# Mutating a nanobody against ribosomal protein bS20

The nanobody covers a helical surface of bS20, a protein of the small bacterial ribosomal subunit. This surface is rich in lysine and arginine, with tyrosine, methionine, leucine and small polar residues among them.

Target sequence: MANTKTAKKQILVSRRNQERNVHFKTMLKTSIKKARTAMAGEDKEAAKAALDAAVKRIYKSATKRLIKKQNASRKVSRLMLAFNRQFGEKAEA

Starting nanobody: QVKLQESGGGLVQPGGSLRLSCASSVPVADLLFMGWYRQAPGKQRELVAGIPLDGGGAYADSVKGRFTISRDDAKNTVFLQMNSLTTEDTAVYYCNAHRFERDEVYEYWGQGTQVTVSS

Folding the sequences together gives this model.
């Protein structure tokens, strides 16, 4: 018979890891949503703060291997360009 | 810690082309974001192009179709090919990179290279 105590411990550790990962992925999605919502508004300073927070969360998620580095890099590029499109230098006469 | 050095700027006539280079003191694969900004006199610095690690460049609407960002990992260099230049492209062009370390985002900027489009 396999060691049942070791098997039970591995199941508990696996469940804790999955719950932590879901939590971090939810925080990532929430941070990106907050940034995009702020960019749709009028307050550039609030949108910049939300962008910076989202960028930091994206990079942290990559170092935790919750997303691949290439995915993180693409997400940051999209958000930064979206911010520039909404608040960039244009038609300011 | 990260040093970025731009080169390739200069004077060019409208319709001309220039190729900017940004050499990095660290492997570009270690930088999660690299990109080019520009700043015209009296204007705010604006993002022109970014290159993610998977190689698909992303561009501001004002330069799309005319500018191409690329990277050479063996040379630790990012390039900006600028075609069909107009006087509106006159600016100092800056290379920018991010590094993430100990839960902080560090931004690095080069000294800039002047691009002047004039007849």
């Amino acid at each position: 018979m396999a060691n049942t105590k070791t098997a039970k411990k591995q199941i508990l550790v696996s469940r804790r890891n999955q719950e932590r990962n879901v939590h971090f992925k939810t925080m990532l999605k929430t941070s990106i949503k907050k940034a995009r919502t702020a960019m749709a508004g009028e307050d550039k300073e609030a949108a910049k703060a939300a962008l910076d927070a989202a960028v930091k969360r994206i990079y942290k998620s990559a170092t935790k291997r919750l997303i691949k580095k290439q995915n993180a890099s693409r997400k940051v590029s999209r958000l930064m360009l979206a911010f520039n499109r909404q608040f960039g230098e244009k038609a300011e006469a | 810690q990260v040093k970025l050095q731009e080169s390739g700027g200069g004077l060019v006539q409208p319709g001309g082309s220039l190729r900017l280079s940004c050499a990095s003191s660290v492997p570009v694969a270690d930088l999660l974001f690299m990109g080019w900004y520009r700043q015209a006199p009296g204007k705010q610095r604006e993002l022109v192009a970014g290159i993610p690690l998977d190689g698909g460049g992303a561009y501001a609407d004002s330069v799309k179709g005319r500018f191409t960002i690329s990277r050479d990992d063996a040379k630790n260099t990012v390039f900006l090919q600028m075609n069909s230049l107009t006087t509106e492209d006159t600016a100092v062009y800056y290379c920018n990179a991010h590094r993430f370390e100990r839960d902080e985002v560090y931004e690095y900027w080069g000294q800039g290279t002047q691009v002047t489009v004039s007849s």

Residues are numbered sequentially along each chain, with no antibody numbering scheme, and all mutations are in the binder. Every structure and change in binding described here is a computational prediction rather than an experimental observation.

1. F100A ranks lower than the starting design. In the binder's CDR3, F100 lies against target Y59, K60 and T63, whereas alanine only grazes that tyrosine. Binder D103 and E104 also lose their salt bridges to target K60 and K56, so the ring probably both covers surface and steadies the loop.

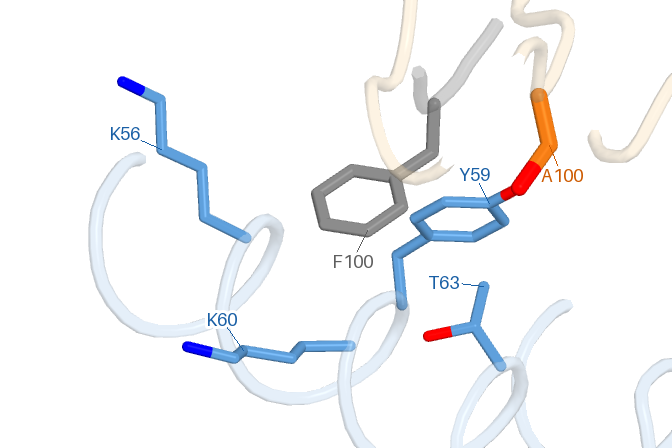
F100A beside target K56, Y59, K60 and T63, with the old side chain gray, the new one orange and target residues blue, as in all close-ups. These views use one predicted model apiece and draw its polar contacts as dashes; the text follows the consensus of the predictions, so the two can differ.

2. F33G lowers the predicted affinity. This CDR1 phenylalanine rests on target S77 and M80. Glycine gives up both contacts and makes a backbone hydrogen bond to target Y59, while binder H98 loses its own bond to that tyrosine. A backbone bond seems a poor substitute for nonpolar bulk here.

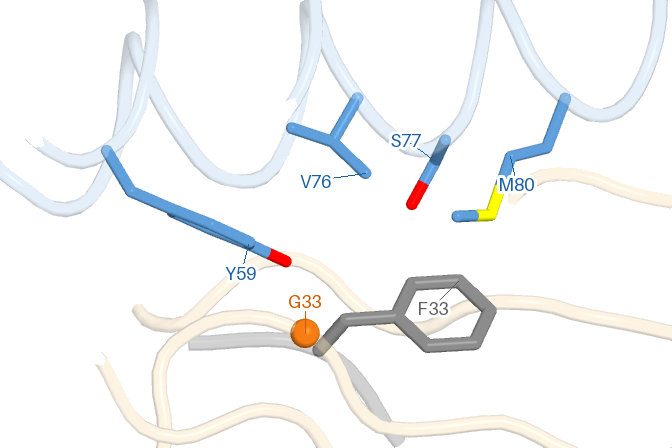
F33G with target Y59, V76, S77 and M80.

3. D54N leaves the ranking about the same. Asparagine keeps this CDR2 position in contact with target Q70 but cannot make the salt bridge to target R74. Backbone hydrogen bonds nearby also rearrange. The charge appears dispensable, perhaps because water competes for such ion pairs.

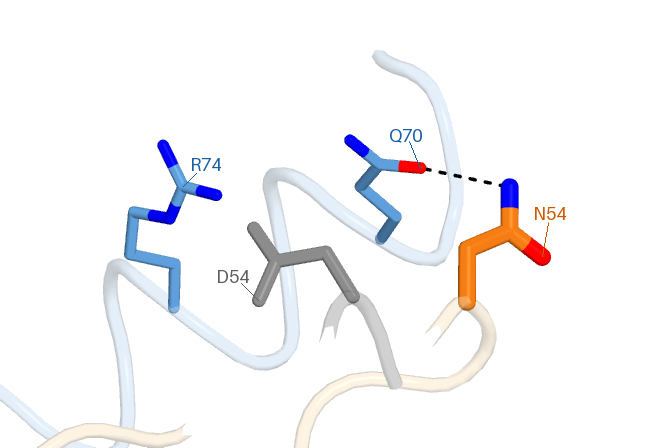
D54N with target Q70 and R74.

4. A29S+F33I weakens the modelled interaction. In CDR1, serine loses the alanine's faint contact with target K69, and isoleucine touches target V76 and S77 instead of S77 and M80. The salt bridge from binder D103 to target K60 also disappears. Leaving the methionine may matter, but the two mutations cannot be separated.

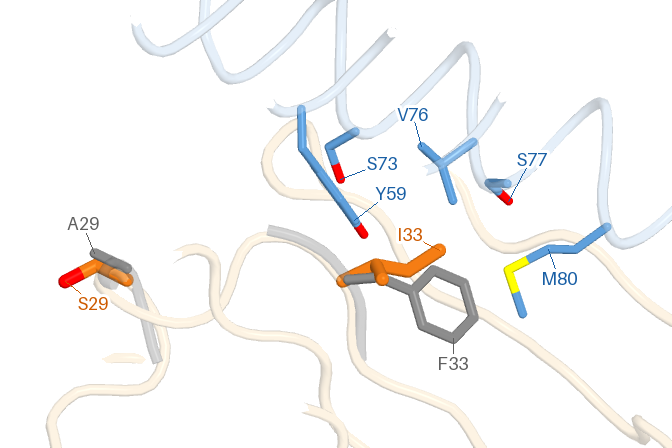
A29S+F33I with target Y59, S73, V76, S77 and M80.

5. L53Q+H98F ranks far lower. Beforehand, binder L53 in CDR2 lies along target K69, Q70 and S73, while binder H98 in CDR3 hydrogen-bonds to target Y59 and touches M80. Glutamine is more polar than leucine, and phenylalanine cannot make histidine's bond. Either could be responsible, and the variant has no reliable pose in which to look for the cause.

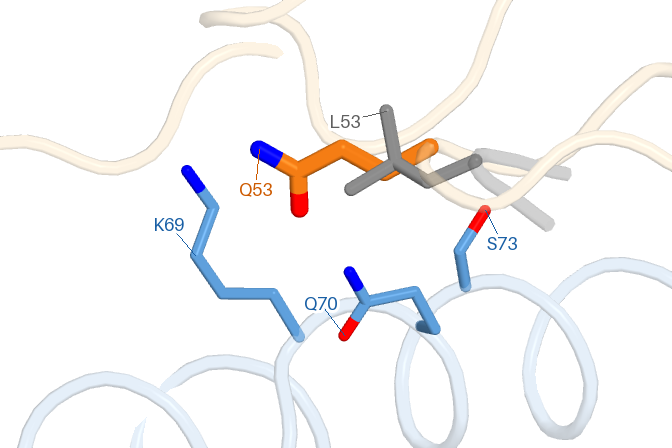
L53Q laid onto the earlier design's pose, with target K69, Q70 and S73.

6. I51V+P52A ranks higher and becomes the best design so far. Both CDR2 side chains shrink. Valine loses the isoleucine's marginal contact with target S73, and alanine only brushes target Q70, S73 and R74, where proline sat against the last two. These reduced contacts do not explain the gain. Removing proline might let the loop settle more easily, but neither mutation is tested alone.

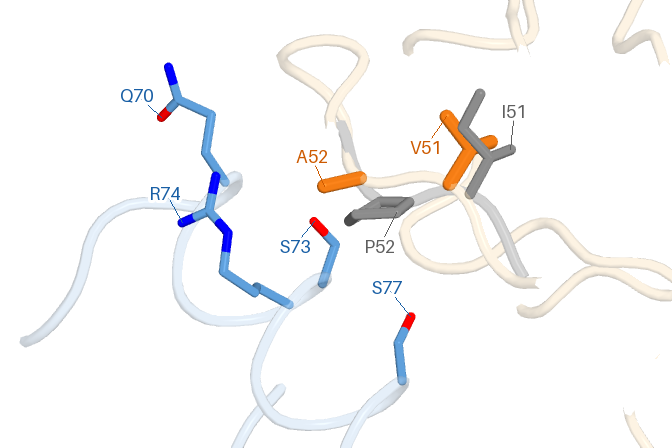
I51V+P52A with target Q70, S73, R74 and S77.

7. D54F+Y59G sharply decreases the predicted affinity. No dependable pose emerges. The first mutation replaces the aspartate beside target Q70 and R74 with a large nonpolar ring, and the second strips the binder's own Y59, which skims target L81. Since variant 3 tolerates loss of the charge, added bulk at 54 or the missing tyrosine is a likelier cause.

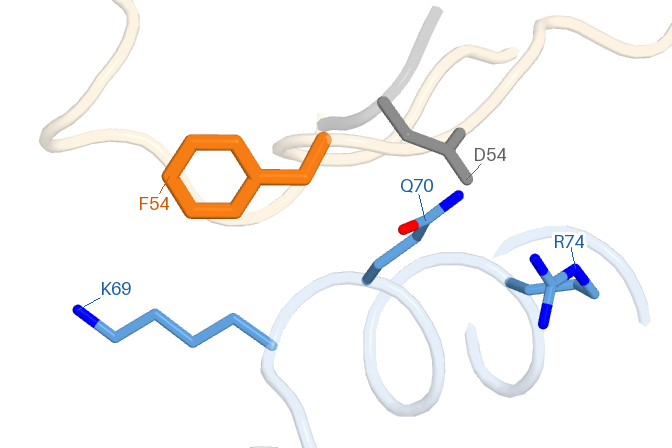
D54F with target K69, Q70 and R74.

8. A52L makes little difference to the ranking. Leucine reaches target R74 more fully than alanine does, but binder D54 loses contact with target Q70 and binder F33 with target V76. The gains and losses may cancel, and the alanine stays.

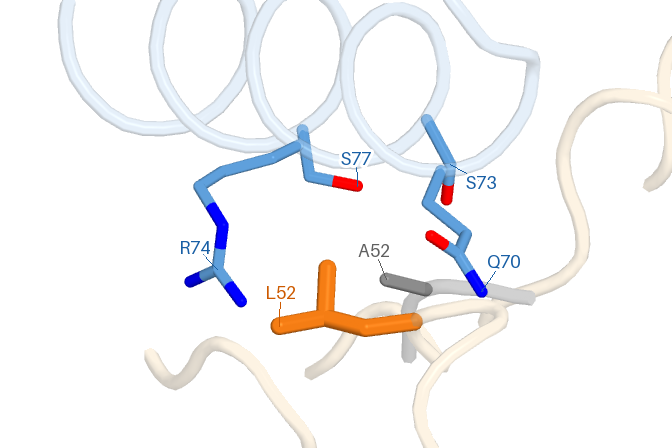
A52L with target Q70, S73, R74 and S77.

9. A58F increases the predicted affinity and is carried forward. The CDR2 alanine scarcely reaches target S77 and L81, whereas phenylalanine meets both, along with target R74 and R78. Arginine has a hydrocarbon stem that can lie against a nonpolar group, so the longer side chain probably helps by covering surface that alanine leaves open.

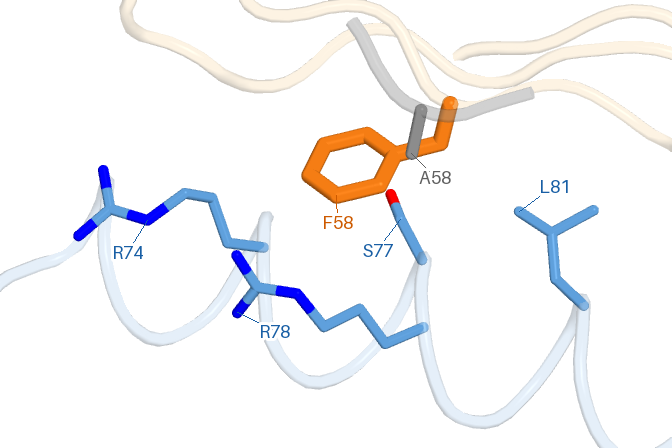
A58F with target R74, S77, R78 and L81.

10. L32N strengthens the modelled interaction and joins the best design so far. Leucine and asparagine both sit against target Y59 from CDR1, and binder F33 loses a contact with target V76. The contacts offer no clear reason for the gain, though a polar amide may suit a partly exposed position better.

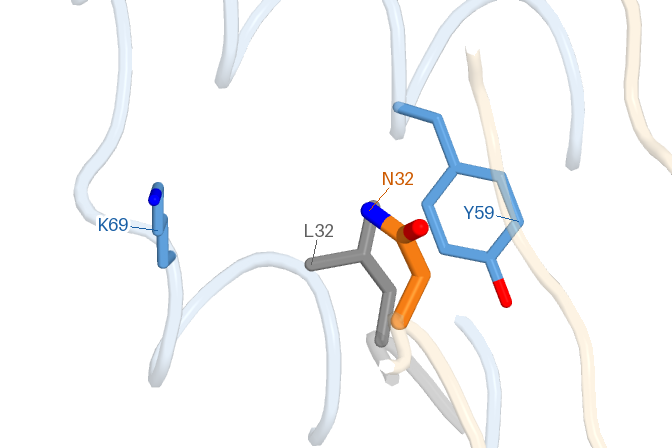
L32N with target Y59 and K69.

11. With G50N, the predicted affinity holds steady. Glycine in CDR2 hardly meets target S77, while asparagine touches it and forms a hydrogen bond. However, binder F33 loses that same serine and binder L53 loses target Q70, which may offset the new bond. Glycine is retained.

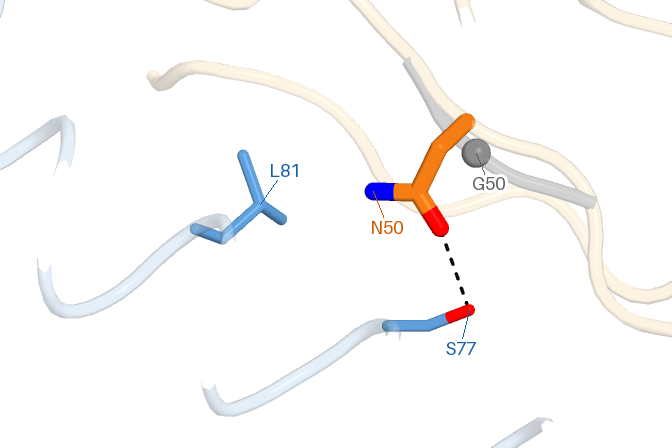
G50N with target S77 and L81.

12. F100Y ranks level with the best design so far and is not adopted. Tyrosine lies against target Y59 and K60 just as phenylalanine does. Together with variant 1, this suggests that the ring is useful and an added hydroxyl is unimportant.

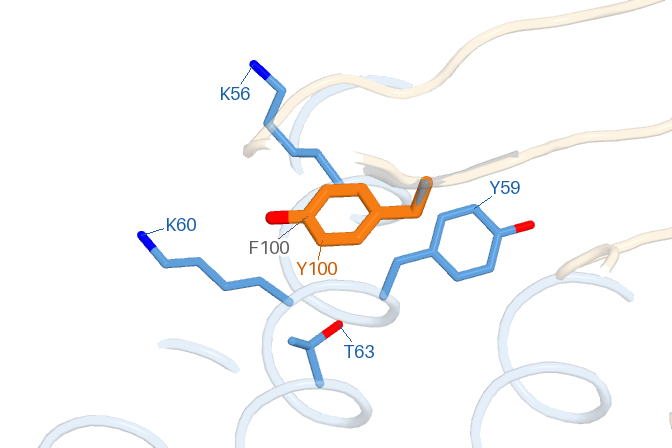
F100Y with target K56, Y59, K60 and T63.

13. G50Y is expected to hurt binding greatly. Tyrosine adds contacts with target S77 and M80 that glycine is too small to make, but binder F33 already occupies this patch. Crowding or strain is a plausible explanation, since the smaller asparagine is tolerated. More contact need not mean a better fit.

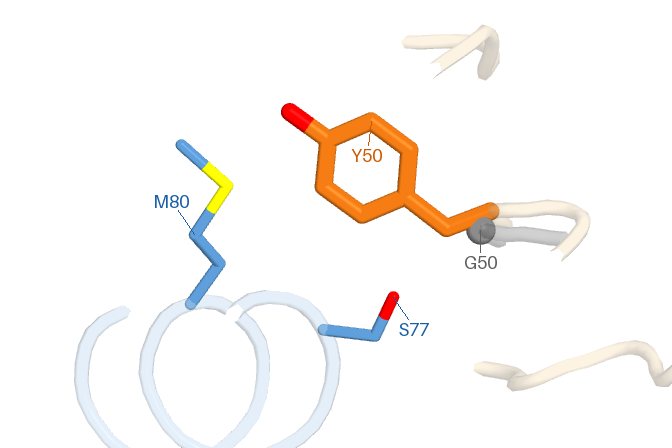
G50Y with target S77 and M80.

14. F33I+V105Y leaves the modelled interaction about as strong as before, and neither mutation is kept. Isoleucine trades target S77 for V76 and, unlike in variant 4, retains M80. In CDR3, tyrosine extends the valine's contacts with target K56 and Y59 to target D52 and V55. Meanwhile, binder L53 loses its hold on target K69, Q70 and S73, so gains at one end may balance losses at the other.

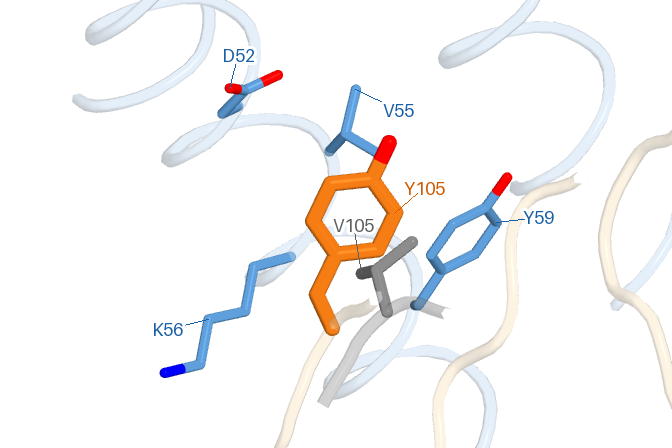
V105Y with target D52, V55, K56 and Y59.

15. Y59S ranks lower. At binder position 59, tyrosine and serine alike make only glancing contact with target L81. Next door, binder F58 shifts from target R78 toward L81. The tyrosine may therefore act indirectly by supporting CDR2, an inference that also fits variant 7.

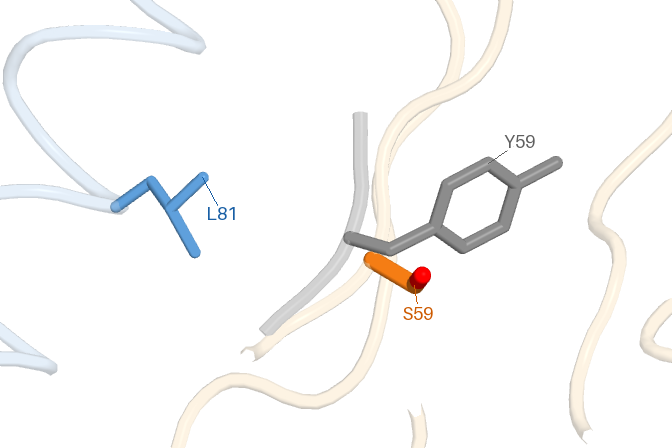
Binder Y59S with target L81.

16. F58L has little effect on the predicted affinity, and phenylalanine stays. Leucine meets the same target residues, R74, S77 and R78. The advantage over alanine apparently does not require an aromatic ring.

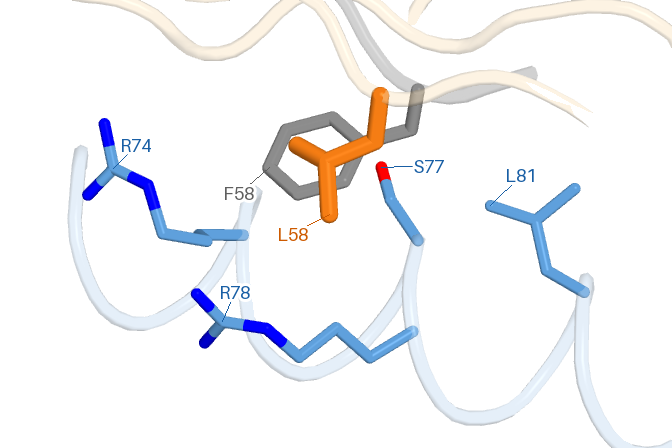
F58L with target R74, S77, R78 and L81.

17. D103A neither raises nor lowers the ranking appreciably, and is set aside. The CDR3 aspartate makes a salt bridge to target K60 and a backbone hydrogen bond to target K56. Alanine loses both and only brushes that last lysine. As in variant 3, an ion pair seems to contribute little on its own.

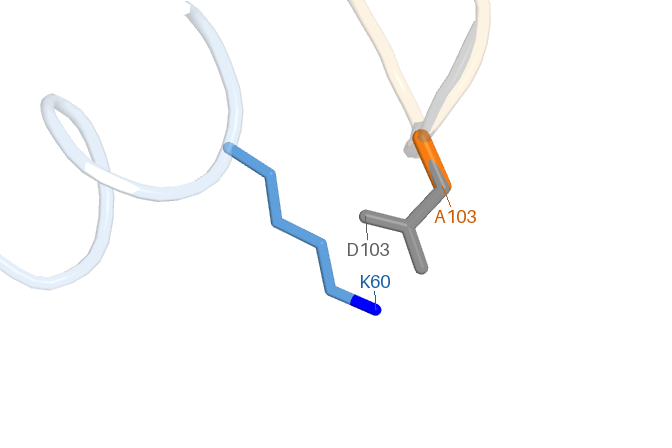
D103A with target K60.

18. F33Y+F100Y is expected neither to help nor to hurt, and both phenylalanines remain. Binder Y33 keeps target S77 and M80 and adds V76, while binder Y100 keeps target Y59 and K60. Since F100Y alone is neutral, position 33 probably accepts a hydroxyl too.

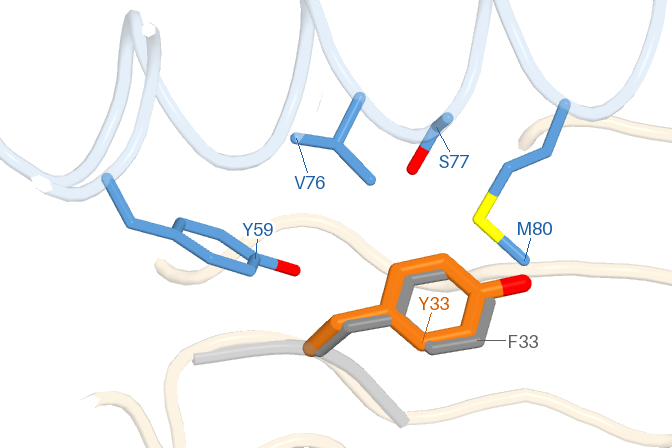
F33Y with target Y59, V76, S77 and M80.

19. F58E ranks about the same and is not carried forward. Glutamate preserves the contacts with target R74, S77 and R78 and adds a salt bridge to R78. Three chemically different side chains thus perform alike, suggesting that reach matters most here, although the ion pair may compensate for lost nonpolar surface.

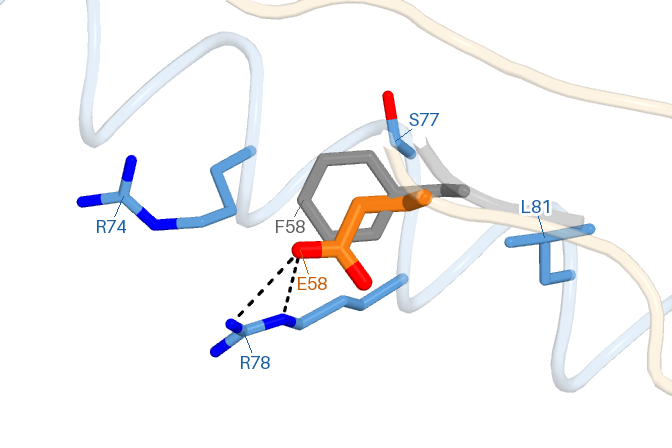
F58E with target R74, S77, R78 and L81.

The best design overall is variant 10, which carries L32N+I51V+P52A+A58F. It ranks far higher than the start, and its interface is predicted with confidence.

Final nanobody: QVKLQESGGGLVQPGGSLRLSCASSVPVADLNFMGWYRQAPGKQRELVAGVALDGGGFYADSVKGRFTISRDDAKNTVFLQMNSLTTEDTAVYYCNAHRFERDEVYEYWGQGTQVTVSS

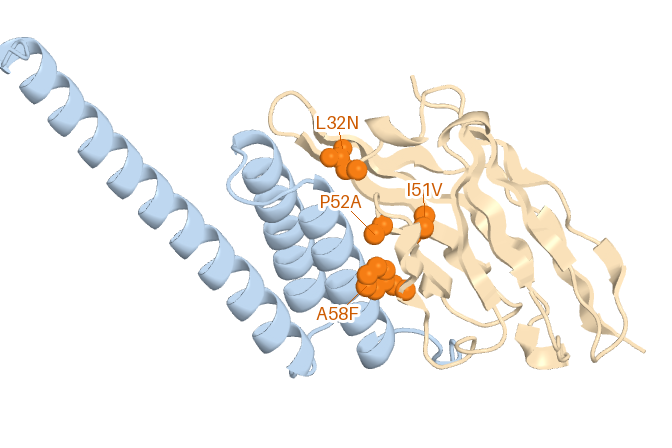
The whole final complex, with the target pale blue, the binder pale orange and the side chains that differ from the start as orange spheres.

The predictions favor a binder that covers three neighboring patches of bS20. Target Y59 and K60 suit an aromatic ring at binder position 100. Target S77 and M80 suit a bulky side chain at 33, with phenylalanine and tyrosine the best supported. Target R74, S77 and R78 suit a side chain longer than alanine at 58, whether phenylalanine, leucine or glutamate.

Around these anchors, the predictions favor asparagine over leucine at binder position 32, valine and alanine together at 51 and 52, and tyrosine at 59. Binder L53 and H98 are prudent to keep, although they are only tested as a pair. Framework contacts, such as binder L47 against target M80, L81 and N84, remain untested. The changes to avoid are a large ring at 50 and cutting 33, 59 or 100 down to a small residue. Despite the target's many positive charges, the individual salt bridges tested make little predicted difference, and a well-fitting side chain appears to matter more.